# A minibinder against UPF0178 protein EDD62_1522

The binder covers a mostly helical surface of EDD62_1522, a UPF0178 protein from Staphylococcaceae. A cluster of aspartates lies beside a hydrophobic patch, and a long helix alongside presents aliphatic, aromatic and charged side chains.

Target sequence: MNIIVDGDACPVISEVIDCAQYRNCVVTIVRSYHHYTTSEYPSFVTMKYVDDGPDAVDFEIVKNSLMHDIVITQDYGLASLLLNKNVIVVHHTGLIIDHDNIDRLLIQRYESAKIRRQHQKSRIKGPKKLTTQDKNMFKKKLLQIIERYEH

The 93-residue starting binder: MEEEEEEKELALKDFAGIFMRFATRVPLENLTEEQIDKNLDKLLKLGRSFYKDSEEFEKVAKKYFKEFAKAGGDPDESLKLFLKMRRELRKLQ

Folding the sequences together gives this model.
């Protein structure tokens, strides 16, 4: 089973690795060179570095993803492309992004961003930081997805 | 603050996806300028507040709507159009 991570924007890389450990999973983390690290990762994890162009990570993810691969991303535009290839797309909250919900997700994010731009004078609170509970919920949901599609 | 800016950037990047998915639901015979204006009115209104040159935004949006509709959901063509649209929209920000 292949899990591909949008590594420039993913807040749950460690949690993905934890879920894949002790399973028949390979994890590929796609990053631009701006995020280069010398950290060591387990043998089932591959770091794929691409040029710093604004679309290079997206291009690499779409070109290397296959039907029934799992891609972790919060980029709904990228998700839209991946759904055309029958890739399983998972948000960092553990939500499966699919044909039934992606249009709503796209519009909701846009409307939220528009409201924040128009209300610079107001004190509209931005997105919350991920808590330990949020990360544990992601792990639980990703494990359920892995188990569902292993067989 | 920094998380707010990341989400705003993601929302701006999402336009190519919005237009791609919407265009795949429109029959090719509905690509006249009049039908494009009718089909895109809501999406164009959504985009105007993010771009300094709203007239140029609308030109880019209408161009890529036609191109996505003609691609008919082909994965390779859609990827090329998606990346091109993102590049053009970045120039307008």

The binder meets this surface with helices 1 and 4 and part of helix 2. All structures and effects on binding come from a model's predictions of the interface, and none is measured. Each round alters the parent, meaning the best design so far, and is compared with it. Changes are always to the binder.

## Along binder helices 4 and 1

Round 1 makes D76I in helix 4, and predicted binding is about the same. Neither aspartate nor isoleucine holds a steady contact with the target, which probably explains the indifference. Elsewhere, the salt bridge to target D55 passes from binder R90 to R87. The parent stays.

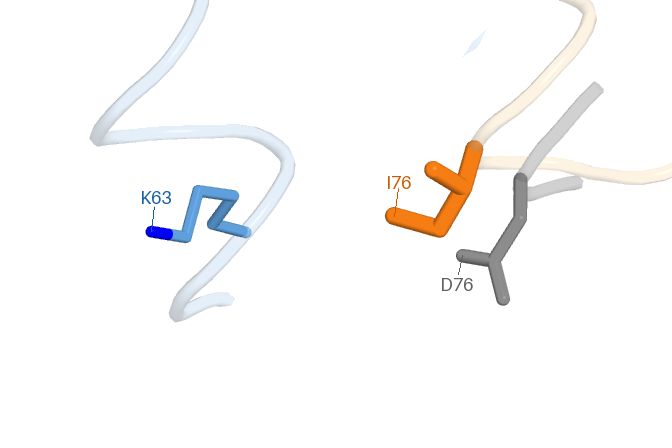
D76I near target K63, with the old side chain in gray, the new one in orange and the target in blue. Dashes in these pictures mark polar contacts in a single prediction; the text counts only contacts that most of the models share.

Round 2 tries A11G in helix 1, which ranks worse and is dropped. The alanine rests against target R109, whereas the glycine design cannot be placed with confidence. Losing a methyl group and loosening the helix are both plausible costs.

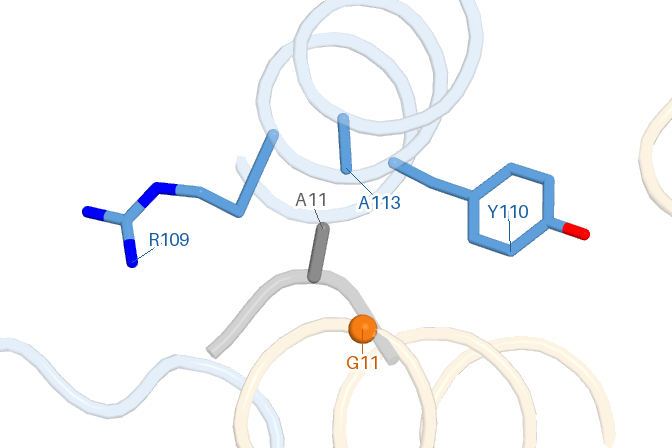
A11G with target R109, Y110 and A113.

With P75W in helix 4, round 3 gives weaker predicted binding. The proline only grazes target N84 and K85, and the variant has no reliable placement. A bulky indole may be hard to accommodate at this edge. Proline remains.

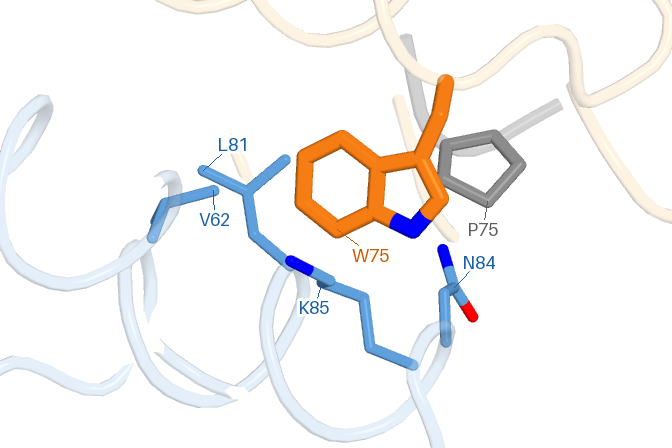
P75W with target V62, L81, N84 and K85.

## The acidic cluster and its neighbours

Round 4 combines K13A in helix 1 with L43M in helix 2, and ranks level with the parent. Alanine gives up the lysine's salt bridge to target D75, and methionine loses the leucine's faint touch on target I107. New contacts may compensate, including hydrogen bonds from binder R21 to target H99 and from binder S49 to target K114. The two effects cannot be separated, and neither change is kept.

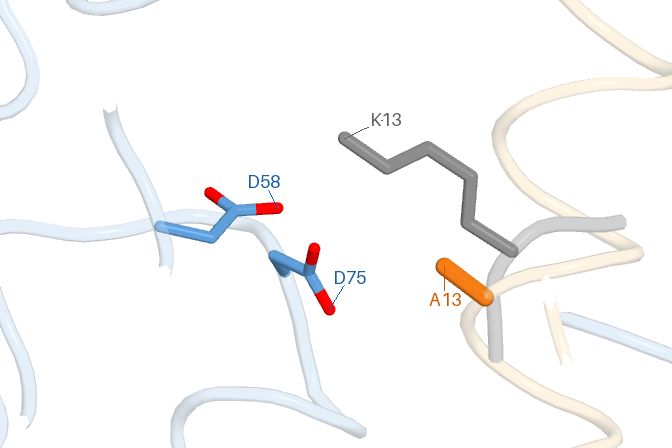
K13A with target D58 and D75.

Round 5 puts F82E into helix 4, with no clear effect on predicted affinity. The phenylalanine lies against target G77 and L81, while glutamate merely brushes L81. Trading a hydrophobic contact for a charge is usually costly, but binder L79 now reaches target L81 and may cover the loss. The parent is unchanged.

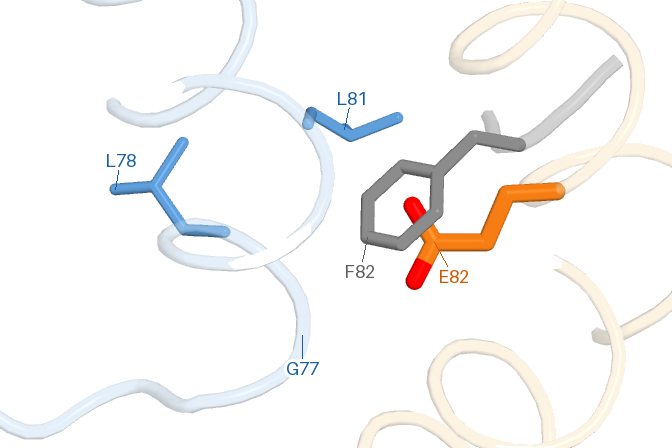
F82E with target G77, L78 and L81.

R90H, near the end of helix 4, is expected to reduce affinity in round 6. Arginine leans on target P54 and pairs with target D55. Histidine is shorter and mostly neutral, so it probably cannot do the same, though the variant's structure is too uncertain to tell. Arginine stays.

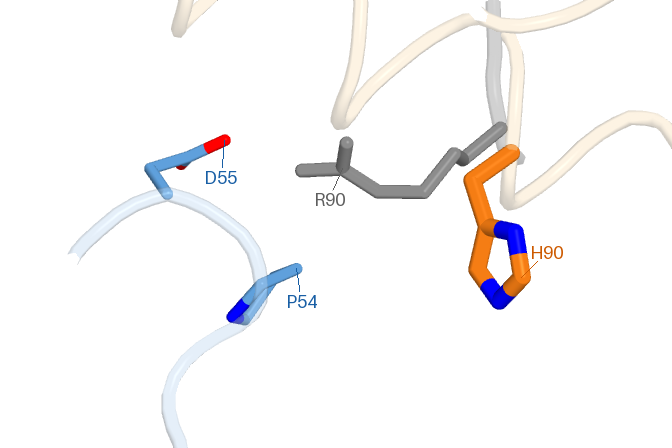
R90H with target P54 and D55.

## Around target Y110

Round 7 makes F15Y in helix 1, and predicted binding is stronger. Either ring sits against target Y110. Binder D14 shifts from target Y76 to Y110, binder R21 settles against target D103, and binder L10 leaves target Q74. The added hydroxyl shows no hydrogen bond to the target, so the gain may reflect a reseating of the helix. This design becomes the parent.

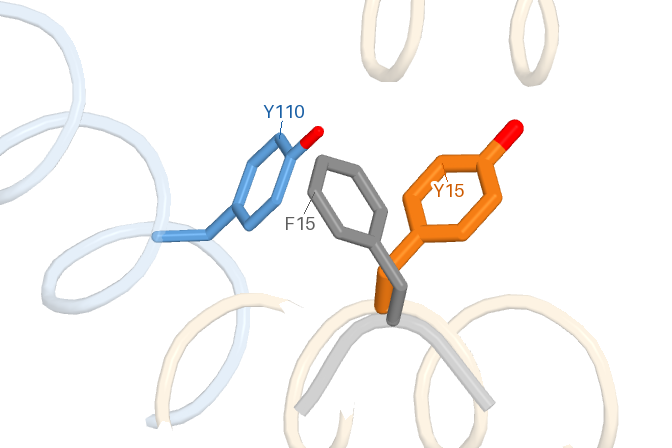
F15Y beside target Y110.

Round 8 tries A11E, which ranks far worse and is discarded. In this parent the alanine touches target Y110, and with glutamate the binding arrangement becomes uncertain. Together with the glycine result, this suggests a snug site suited to a small, helix-favoring side chain.

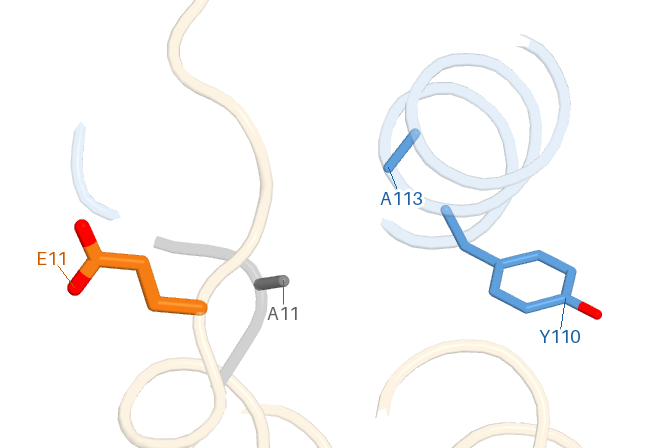
A11E with target Y110 and A113.

## The target helix from D55 to K63

In round 9, E9Q in helix 1 weakens predicted binding. The glutamate sits close to target D55, an apparent repulsion, and glutamine makes no lasting contact. Relieving that repulsion ought to help, so the local chemistry does not explain the result. Farther off, some polar contacts form, while binder I18 loses target I107 and binder F50 loses target K114. Glutamate is retained.

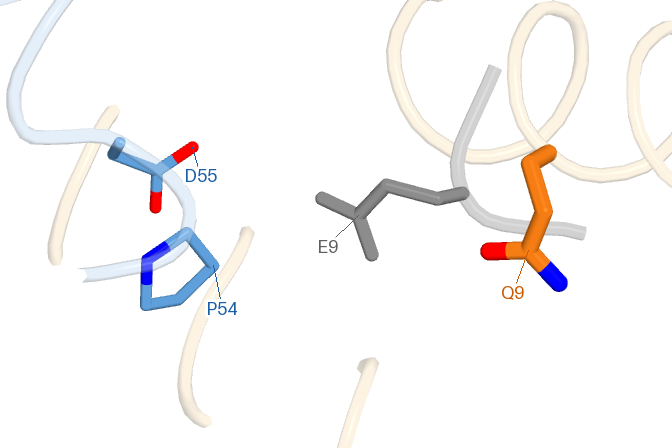
E9Q with target P54 and D55.

Round 10 introduces L79D in helix 4, and the ranking hardly moves. Leucine covers target F59, V62 and K63. Of these, aspartate keeps only V62, but it adds a salt bridge to target K85, which may repay the lost hydrophobic contact. The parent keeps leucine.

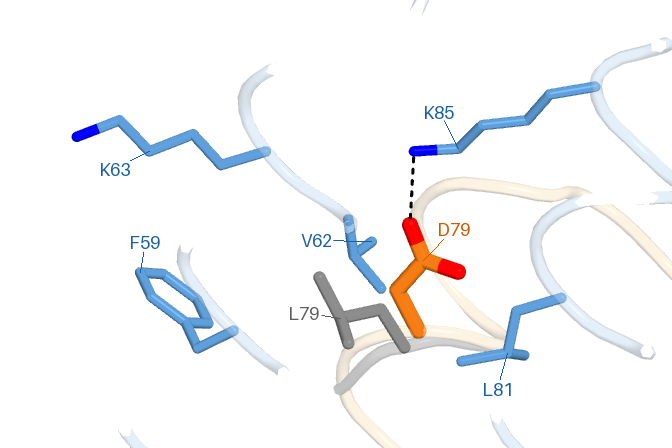
L79D with target F59, V62, K63, L81 and K85.

Round 11 makes R87I in the same helix, and predicted binding is much weaker. The arginine only skims target D55, and the variant cannot be positioned reliably. So light a contact does not account for so large a loss, although positive charge near the acidic cluster may matter at a distance. The change is dropped.

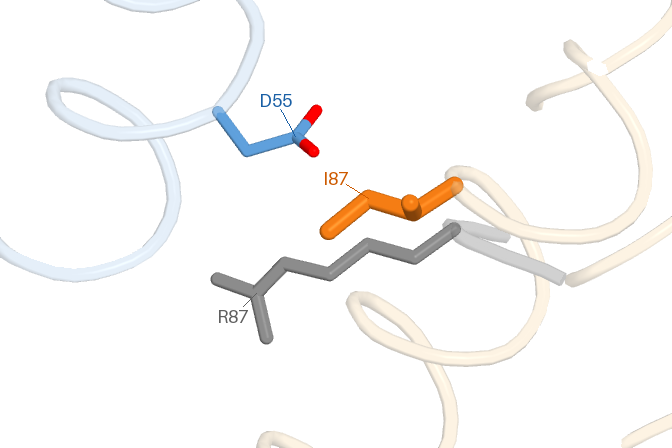
R87I near target D55.

## Around target S80

Round 12 pairs R21V in helix 1 with P75A in helix 4, and ranks far worse. Arginine spans target S80, I102 and D103, forming a salt bridge with the last, whereas valine reaches only I102. Alanine keeps the proline's contact with target K85 but loses N84. The missing salt bridge is a likely contributor, but either change could be responsible, and both are discarded.

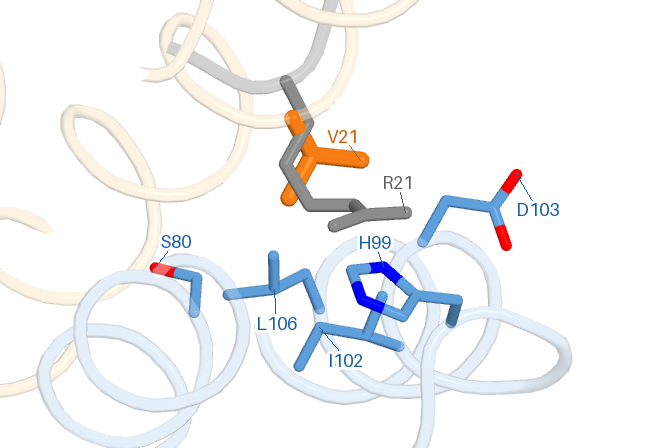
R21V with target S80, H99, I102, D103 and L106.

G17L in helix 1, tried in round 13, is expected to reduce affinity sharply. Glycine lies just within reach of target S80 and L106, and the leucine design has no trustworthy placement. The helix probably passes too close to the target to admit a large side chain. Glycine stays.

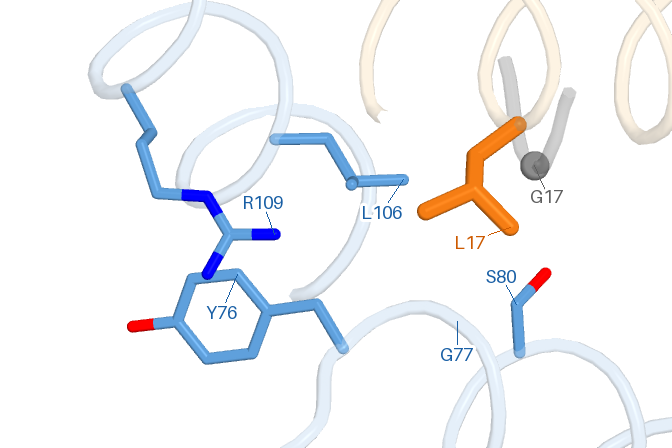
G17L with target Y76, G77, S80, L106 and R109.

## Target D55, D58 and D75

Round 14 makes K13Y, and predicted binding is far weaker. Here the lysine bridges target D58 and D75, while the tyrosine complex is too uncertain to read. Because alanine was tolerated, albeit alongside L43M in an earlier parent, the ring's bulk may matter more than the lost charge. Lysine remains.

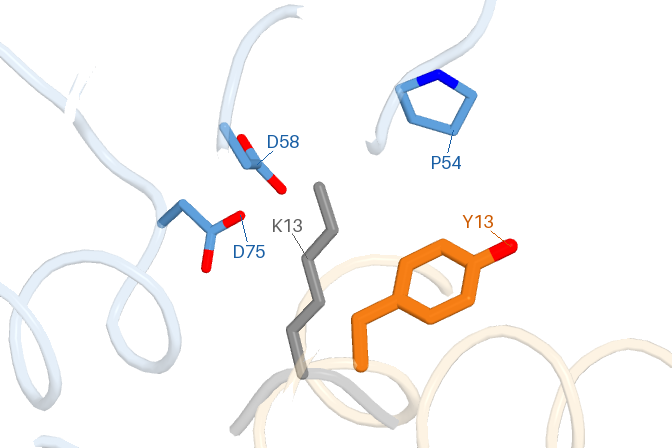
K13Y with target P54, D58 and D75.

Round 15 makes R86K in helix 4, and the design ranks far better. Both side chains form salt bridges with target D55 and D58, so the contacts leave the gain unexplained. Lysine's compact charged tip may simply fit between the carboxylates more comfortably. The new parent carries F15Y and R86K.

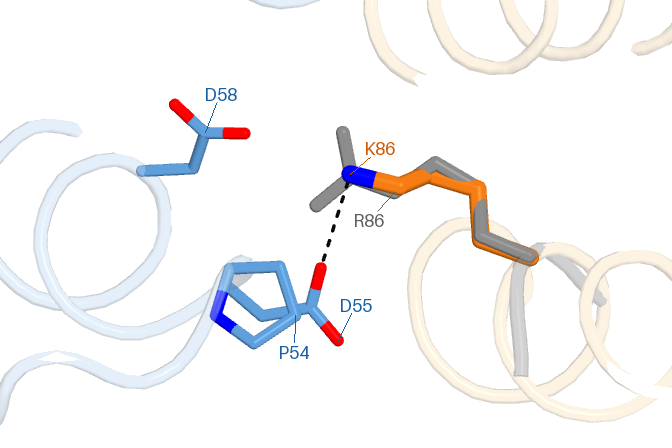
R86K with target P54, D55 and D58.

## Target N84, R109 and Y110

Round 16 combines L10R in helix 1 with S78L in helix 4, and the pair is expected to enhance affinity. At position 10, leucine scarcely reaches target R109, while arginine lies against it despite their like charges. At position 78, serine's glancing contacts with target L81 and N84 give way to leucine resting on N84. Binder E3, E7 and L79 gain contacts with target I124, A113 and L81 respectively, while binder K86 loses its bridge to target D58. Broader packing may explain the gain, but neither change can be credited alone. Both join the parent.

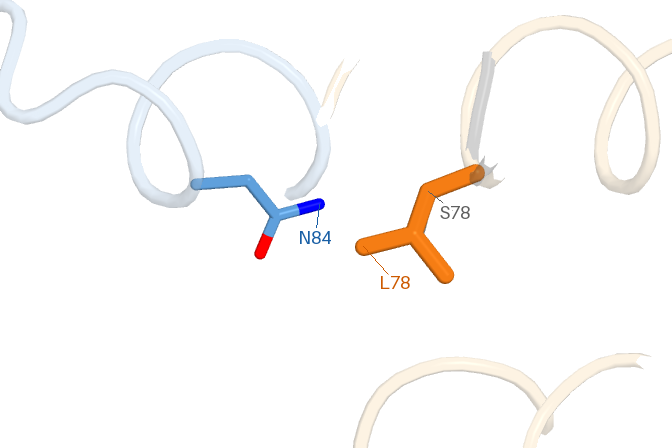
S78L beside target N84.

Round 17 tries Y15F, restoring the original ring, and predicted binding is essentially unchanged. Contact with target Y110 persists, although binder E3 loses target I124. The hydroxyl's earlier benefit therefore seems to depend on the surrounding sequence. The parent keeps tyrosine.

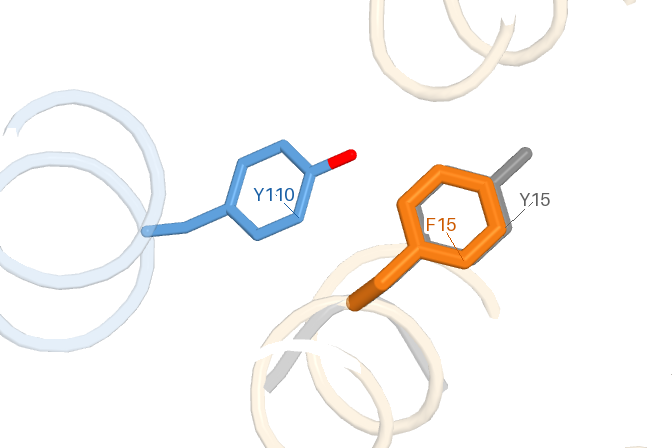
Y15F beside target Y110.

## The whole interface

The best design is that of round 16, carrying L10R, F15Y, S78L and R86K. It ranks far better than the start, and its interface is predicted with confidence.

Its sequence: MEEEEEEKERALKDYAGIFMRFATRVPLENLTEEQIDKNLDKLLKLGRSFYKDSEEFEKVAKKYFKEFAKAGGDPDELLKLFLKMKRELRKLQ

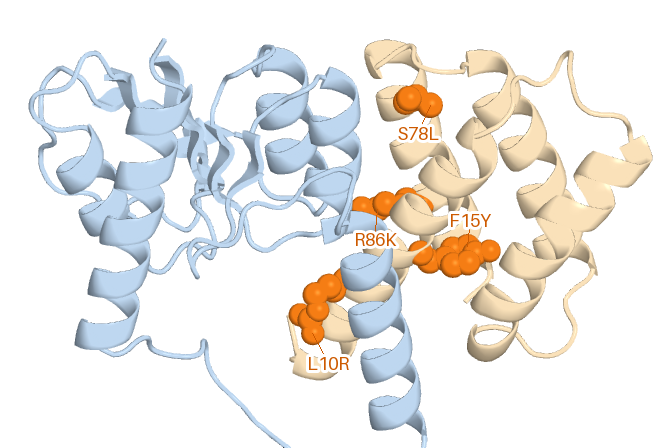
The final complex, with the target in pale blue, the binder in pale orange and side chains that differ from the start as orange spheres.

The predictions favor positive charge facing the target's acidic cluster: lysine over arginine at binder position 86, with arginines retained at 87 and 90. Against the target's long helix they favor an aromatic ring at binder position 15, alanine at 11, glycine at 17 and probably arginine at 21, opposite target D103. Binder R10 and L78 are favored as a pair. Binder D14, I18, L46 and F50 also surround target Y110, but their preferences are untested.

Binder positions 76, 79 and 82 each tolerate a swap between hydrophobic and acidic side chains, without predicted gain. The changes to avoid in the binder are bulk at 13, 17 or 75, glycine or glutamate at 11, glutamine in place of E9, and loss of positive charge near the end of helix 4.